Client: My target is a bacterial DUF1858 domain-containing protein, or possibly one domain of it: MNIKSIHRDITIADLAEQFPESVGYLSERGIRCLRCGEPIWGTLAEAAREKGFSETQIKQIVDVLNARSSGFNSQGKSKTQEK

The starting binder is this nanobody: QVQLVESGGGLVQPGGSLRLSCAASGFGAPLENFAQVGWFRQAPGQGLEAVAAILTRSGITYYADSVKGRFTISRDNSKNTLYLQMNSLRAEDTAVYYCAAQGRSYYGRPPGTIYWGQGTLVTVSS

In silico complex, binder last:
């Protein structure tokens, strides 16, 4: 079963497999650098909290990830909310 | 209910090898049904360290830097068993090793539970 959108409690493993473009973003924001040996276990929200992100920032992270995963297609609602 | 049972721990000399096994059983227990499966370890008085993992759909593996090149994670789906081959063992590899499996995330569902084995002790000492 494929995940259609990203929510805060998605596992890092599912992000890496189903939204591989997200792995670069996680590294750039300092949430998880998988190539640096940081653990793949846990959820997006847990990883962000471990790095000191607030709940508001976690919401922003999720919004950015969803916007980037939507691409240029018009089916989602998120093309204009990139960041 | 998923059950994970580790085996293969023991006493080994530095430079030696061990292979750990983790047999999964119970409802929902085929290893391919999890998002990932892997190994953690905890040395006496230390925190839990992630050692190795396999992403079950892609087969991609991840290793802690301290074990890269020495440890190999693998699985045998026909036996529903996860393995950790540990070569070139060092004293600092002494720990209790835990098998772990994490369920998949699904849209609109809670995040996957991590199931833990009971642990198997590995002691590396001359």
């Amino acid at each position: 079963m494929n995940i259609k959108s990203i929510h805060r409690d998605i596992t890092i493993a599912d992000l890496a497999e189903q939204f591989p473009e997200s792995v670069g973003y996680l590294s750039e924001r300092g949430i998880r650098c998988l190539r640096c040996g940081e653990p793949i276990w846990g959820t997006l929200a847990e990883a962000a909290r471990e790095k000191g992100f607030s709940e508001t920032q976690i919401k922003q992270i999720v919004d950015v990830l969803n916007a980037r995963s939507s691409g240029f297609n018009s089916q989602g609602k998120s093309k204009t909310q990139e960041k | 209910q998923v059950q994970l049972v580790e085996s293969g721990g023991g006493l080994v000399q530095p430079g030696g090898s061990l292979r750990l096994s983790c047999a999964a059983s119970g409802f929902g227990a085929p290893l391919e049904n999890f998002a990932q499966v892997g190994w953690f370890r905890q040395a006496p008085g230390q925190g839990l360290e992630a050692v190795a993992a396999i992403l079950t759909r892609s087969g991609i593996t991840y290793y802690a830097d301290s074990v890269k090149g020495r440890f190999t994670i693998s699985r045998d789906n026909s036996k529903n068993t996860l393995y950790l081959q540990m070569n070139s063992l060092r004293a600092e590899d002494t720990a209790v090793y835990y098998c772990a499996a994490q369920g998949r995330s699904y849209y609109g569902r809670p995040p996957g539970t991590i199931y833990w084995g009971q642990g198997t002790l590995v002691t590396v000492s001359s």

How does it sit on the target?

Consultant: It has no reliably predicted position. All structures and binding effects here come from evaluating computer-generated interfaces, not from measurement. Numbering runs sequentially along each chain, without an antibody scheme. Every mutation is made on the binder's best design so far, the incumbent, and I flag target residues as such.

Client: What happens with Leu55 to Tyr in CDR2 and Arg104 to His in CDR3?

Consultant: The pair underperforms in silico. Both positions acquire rings, but neither this variant nor the start is placed well enough for contacts to explain why.

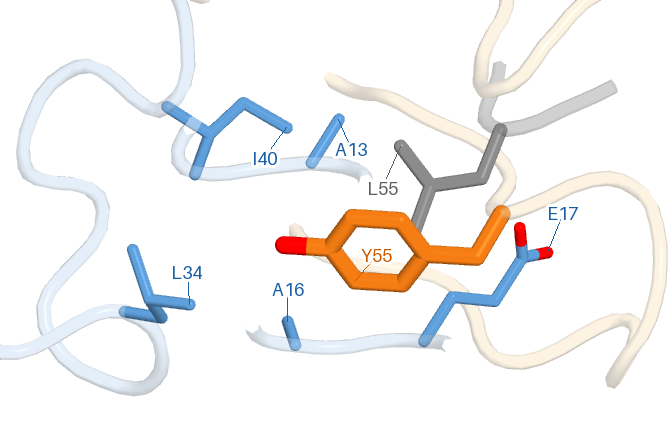
Leu55 to Tyr near target Ala13, Glu17 and Ile40, with the old side chain gray, the new one orange and target residues blue. These views use one predicted model apiece and draw its polar contacts as dashes; the text follows the consensus of the predictions, so the two can differ.

Client: And Ala35 to Leu with Gln36 to Ala, both in CDR1?

Consultant: Predicted binding is reduced. One position gains bulk while its neighbor loses an amide, and the pose remains too uncertain to interpret.

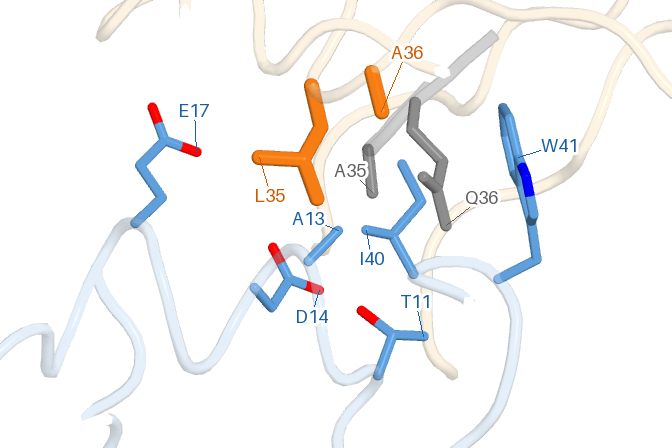
Ala35 to Leu and Gln36 to Ala, with target Thr11, Ala13 and Trp41.

Client: What about Ala35 to Arg, with Thr56 to Lys in CDR2?

Consultant: That comes out behind the start in the prediction. Adding positive charge at these positions yields no dependable interface.

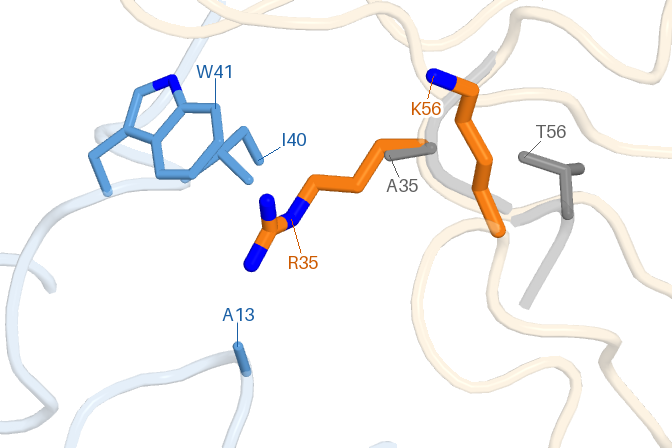
Ala35 to Arg and Thr56 to Lys near target Ala13, Ile40 and Trp41, with the old binder laid onto the new pose.

Client: How do Ser58 to Thr and Tyr62 to Phe fare in CDR2?

Consultant: Predicted binding is essentially unchanged. Adding a methyl and removing a hydroxyl leaves the placement unresolved, and the start remains the incumbent.

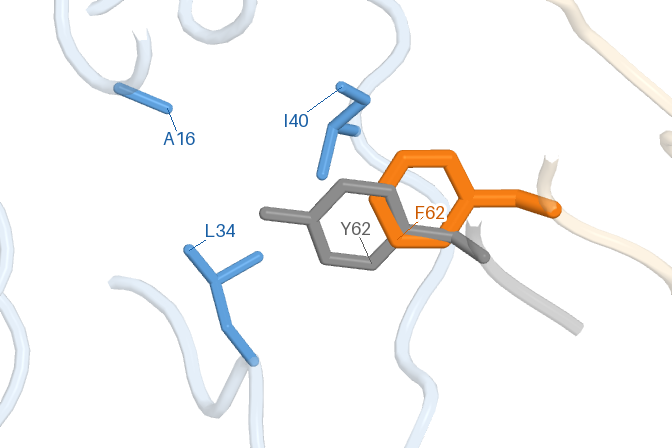
Tyr62 to Phe, with target Ala16, Leu34 and Ile40.

Client: Staying in CDR2, what of Ala53 to Val and Leu55 to Ile?

Consultant: This variant is expected to be a weaker binder. Both new side chains branch near the backbone, but there are no trustworthy contacts to connect that with the result.

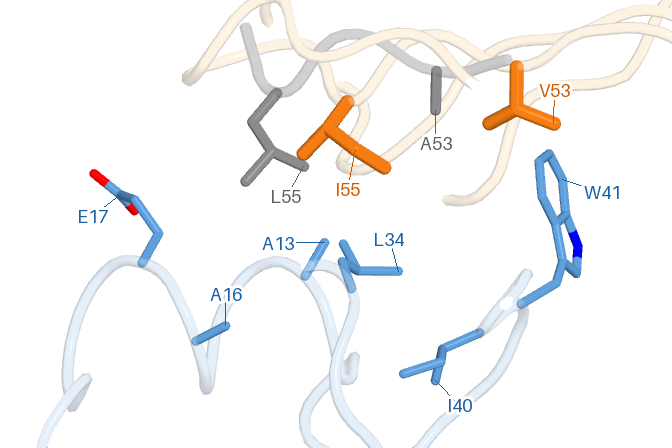
Leu55 to Ile and Ala53 to Val, with target Ala13, Glu17 and Trp41.

Client: What about Gln36 to Ile, with Tyr106 to Glu in CDR3?

Consultant: It outperforms the start in silico and becomes the incumbent. A defined pose now emerges, with Ile36 against target Ala13 and Trp41, and Glu106 against target Ile3. Isoleucine plausibly suits that nonpolar patch, though either mutation could be responsible.

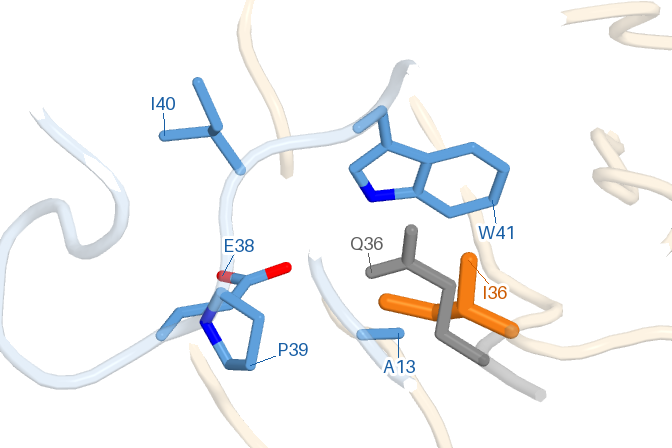
Gln36 to Ile, with target Ala13, Pro39 and Trp41.

Client: From there, how do Ala35 to Phe and Ile36 to Met do?

Consultant: They are predicted to be very damaging. In the incumbent, Ala35 rests on target Thr11, and Ile36 on target Ala13 and Trp41; the variant has no settled position. A phenyl ring or a longer chain may crowd that surface.

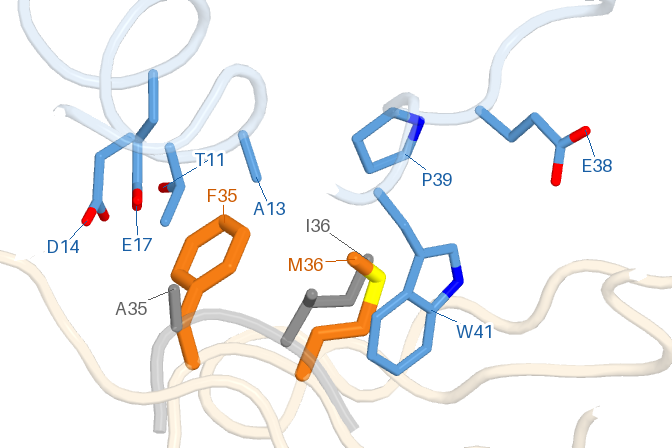
Ile36 to Met and Ala35 to Phe, with target Thr11, Ala13 and Trp41.

Client: And Ile36 to Gln, with Gln102 to His in CDR3?

Consultant: Predicted binding is greatly improved, and both mutations carry forward alongside Glu106. The restored Gln36 lies against target Ala13 and Trp41 as isoleucine does, but also hydrogen-bonds to target Glu38 and the backbone of target Pro39. Its amide seems to satisfy the patch's polar rim.

His102 keeps glutamine's contacts, packing against target Thr11, Trp41 and Gly42 and hydrogen-bonding to that glycine's backbone. Its flat ring may fit there more snugly. Binder Arg104 also gains contact with target Met1. Neither mutation can take sole credit.

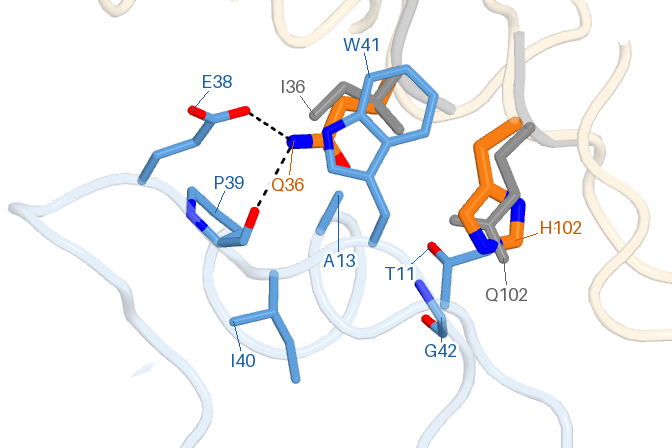
Gln102 to His and Ile36 to Gln, with target Thr11, Glu38, Pro39, Trp41 and Gly42.

Client: What follows from Gln36 to Trp and Leu55 to His?

Consultant: The variant falls far behind in the prediction and cannot be placed reliably. Tryptophan probably cannot reproduce the hydrogen bonds of Gln36, while histidine puts a polar ring where Leu55 nestles against target Glu17 and Pro39.

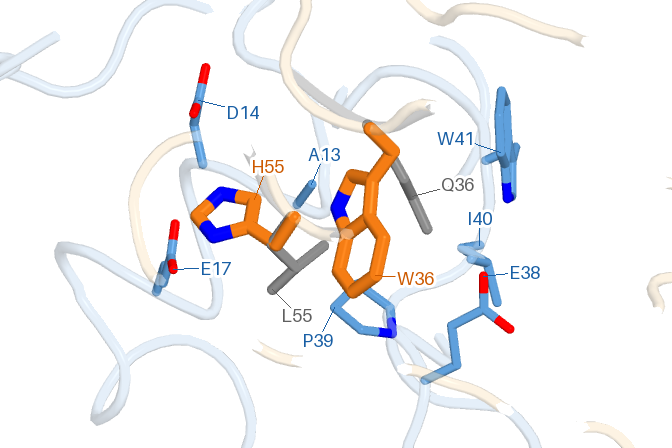
Gln36 to Trp and Leu55 to His near target Glu17, Pro39 and Trp41, with the variant laid onto the earlier design's pose.

Client: How about Val37 to Asn in CDR1, with Tyr62 to Arg?

Consultant: Predicted binding is sharply reduced, and the pose becomes uncertain. Val37 only grazes target Trp41, whereas Tyr62 lies along target Gly37, Glu38 and Pro39. Losing that aromatic surface may matter, or a polar residue at 37 may unsettle the nanobody itself.

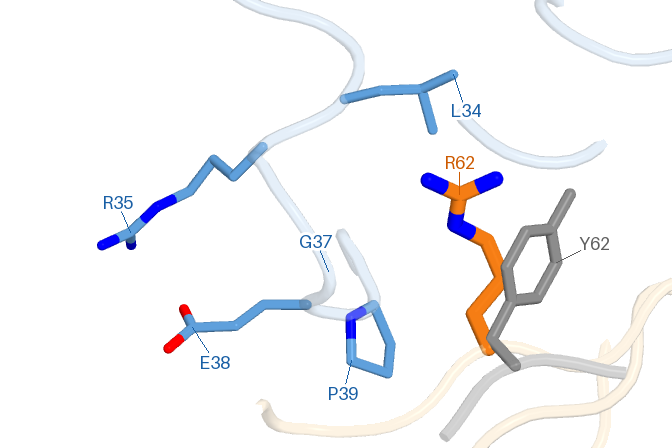
Tyr62 to Arg, with target Gly37, Glu38 and Pro39.

Client: What does the trial of Gln36 to Leu and Ser58 to Thr show?

Consultant: It underperforms heavily in silico. Leu36 touches target Ala13, Ile40 and Trp41 but lacks glutamine's hydrogen bonds. Thr58 keeps serine's hydrogen bond to target Glu17, adding packing and a backbone hydrogen bond there.

The pose shifts, however. Despite some new contacts, binder Leu55 leaves target Pro39, and binder Tyr62 leaves target Gly37 and Glu38. I infer that the Gln36 amide helps align the binder with this target loop.

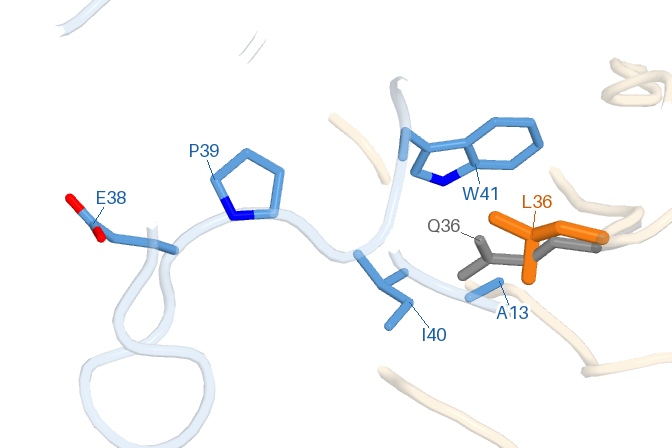
Gln36 to Leu, with target Ala13, Glu38, Ile40 and Trp41.

Client: And Arg57 to Tyr in CDR2, with Pro111 to His in CDR3?

Consultant: That is expected to be a much weaker binder. In the incumbent, Arg57 hydrogen-bonds to target Asn2 and leans on target Gln18, while Pro111 meets target Asp9. The variant has no clear pose, perhaps because the aromatic rings fit poorly or CDR3 loses proline's rigidity.

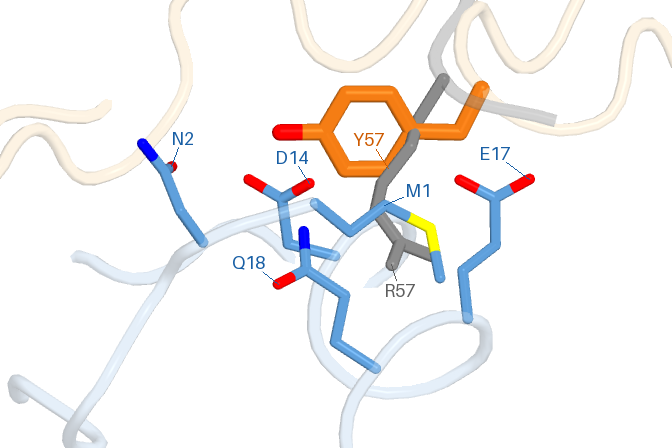
Arg57 to Tyr, with target Met1, Asn2 and Gln18.

Client: What about Ala53 to Val and Glu106 to Arg?

Consultant: Together they are predicted to be highly damaging. Val53 presses on target Glu38 and Trp41, which alanine hardly reaches, and binder Tyr62 gains a hydrogen bond to the backbone of target Gly37. But binder Gln36 loses its bond to target Glu38, and Arg106 makes no lasting contact, whereas Glu106 touches target Met1. Crowding at 53 or charge reversal at 106 could be the cause.

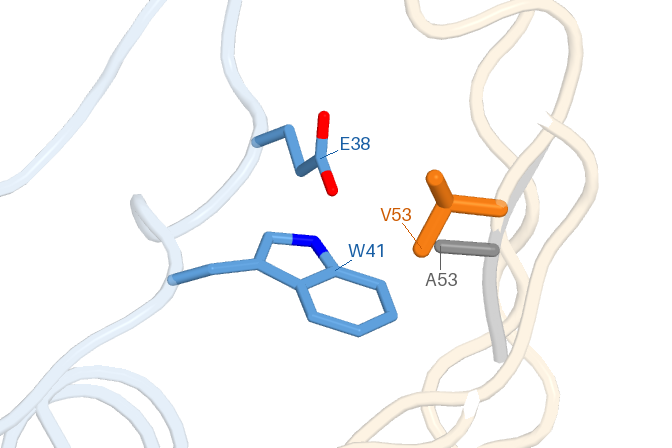
Ala53 to Val, with target Glu38 and Trp41.

Client: How do Leu55 to Thr and Ile60 to Val fare in CDR2?

Consultant: They come out far behind in the prediction. Thr55 retains leucine's packing against target Glu17 and Pro39 and adds a hydrogen bond to that glutamate, which position 60 merely brushes either way. These contacts do not explain the loss.

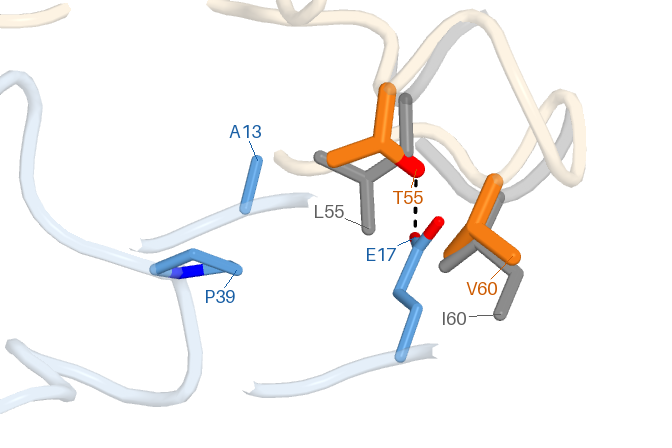
Leu55 to Thr and Ile60 to Val, with target Ala13, Glu17 and Pro39.

Client: What of Val37 to Phe, with Ala101 to Trp in CDR3?

Consultant: Predicted binding is reduced. Both positions only skim target Trp41 before and after, so the larger rings add no real packing, and the contacts leave the decline unexplained.

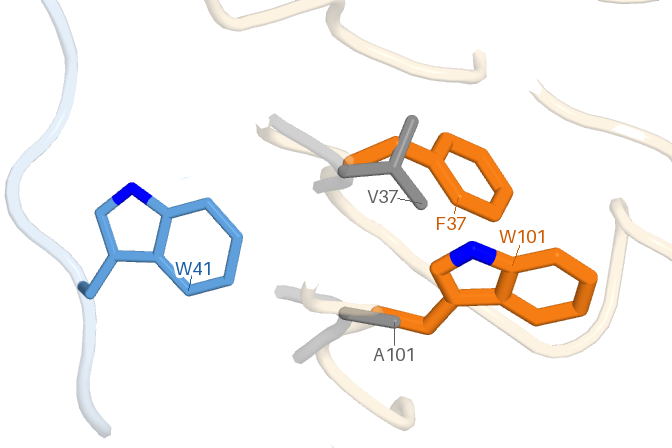
Val37 to Phe and Ala101 to Trp, with target Trp41.

Client: And Arg57 to Met with Tyr62 to Lys?

Consultant: This pair underperforms by a wide margin in silico and loses the defined pose. Methionine cannot supply arginine's hydrogen bond to target Asn2, and flexible lysine probably covers target Gly37 through Pro39 less well than tyrosine's ring.

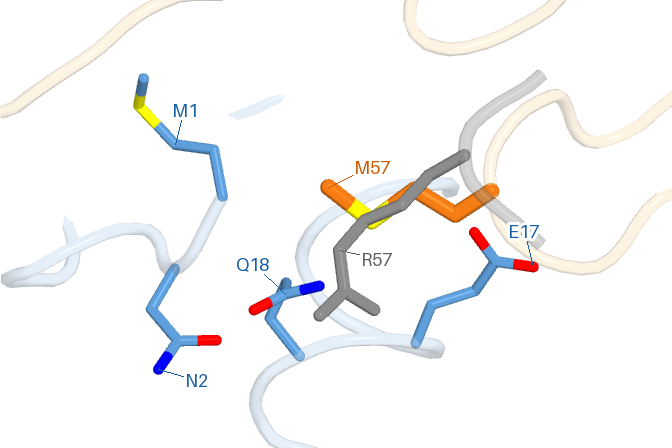
Arg57 to Met, with target Met1, Asn2 and Gln18.

Client: What happens with Gln36 to Ala and Pro111 to Gly?

Consultant: A much weaker binder is expected. Ala36 scarcely reaches target Ala13 and Trp41 and forfeits the amide's hydrogen bonds. Gly111 trades proline's packing on target Asp9 for a hydrogen bond between their backbones.

The binder shifts, gaining contacts that include target Ala16 and Ile40, but its Ala35, Leu55 and Arg57 lose their packing on target Thr11, Pro39 and Gln18, respectively. This again suggests an anchoring role for Gln36, though glycine's flexibility may contribute.

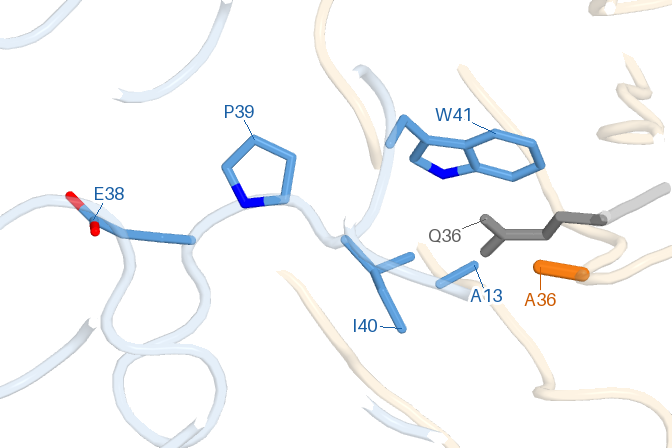
Gln36 to Ala, with target Ala13, Glu38, Pro39 and Trp41.

Client: How about Arg57 to Asn, with Arg109 to Ser in CDR3?

Consultant: The pair comes out ahead in the prediction and is kept. Asn57 hydrogen-bonds to the backbone of target Met1, replacing arginine's contacts with target Asn2 and Gln18. Position 109 has no persistent target contact in either form. Binder Arg104 loses packing on target Asp14, and binder Glu106 now sits near that aspartate's like charge. A short amide may suit the target's N-terminus enough to offset this, but an indirect effect of Ser109 is also possible.

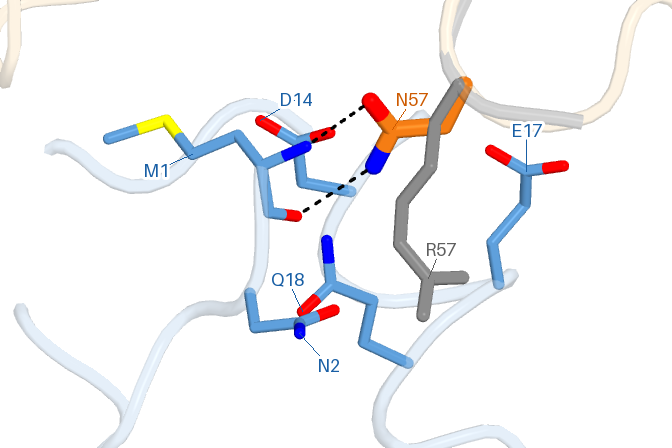
Arg57 to Asn, with target Met1, Asn2 and Gln18.

Client: Which design is best overall?

Consultant: That incumbent, which far outperforms the start in silico. It carries Arg57 to Asn, Gln102 to His, Tyr106 to Glu and Arg109 to Ser, and its interface is confidently predicted. Its sequence is: QVQLVESGGGLVQPGGSLRLSCAASGFGAPLENFAQVGWFRQAPGQGLEAVAAILTNSGITYYADSVKGRFTISRDNSKNTLYLQMNSLRAEDTAVYYCAAHGRSEYGSPPGTIYWGQGTLVTVSS

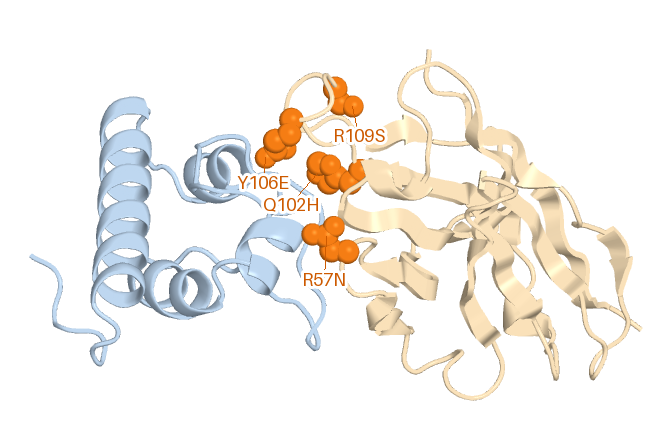
The whole final complex, with the target pale blue, the binder pale orange and side chains that differ from the start as orange spheres.

Client: So what does this target want from a binder?

Consultant: The predictions favor surrounding target Trp41 while hydrogen-bonding to the loop around it. Binder Gln36 and His102 do both, supported by nonpolar Ala100, Ile114 and framework Phe40. They also favor a small residue at binder position 35, with leucine at 55 and an aromatic ring at 62 against target Pro39.

Elsewhere the favored binder side chains are mostly polar. Ser58 hydrogen-bonds to target Glu17, Asn57 to the backbone of target Met1, and Glu106 to target His7, while Arg104 forms a salt bridge with target Asp14.

They disfavor variants that replace the binder's Gln36, Leu55 or Pro111 in this interface, enlarge 35 or 53, or put positive charge at 62 or 106. Because mutations come in pairs, each of these preferences is an inference. Extra contacts alone do not assure better predicted binding, particularly when the Gln36 hydrogen bonds are disturbed.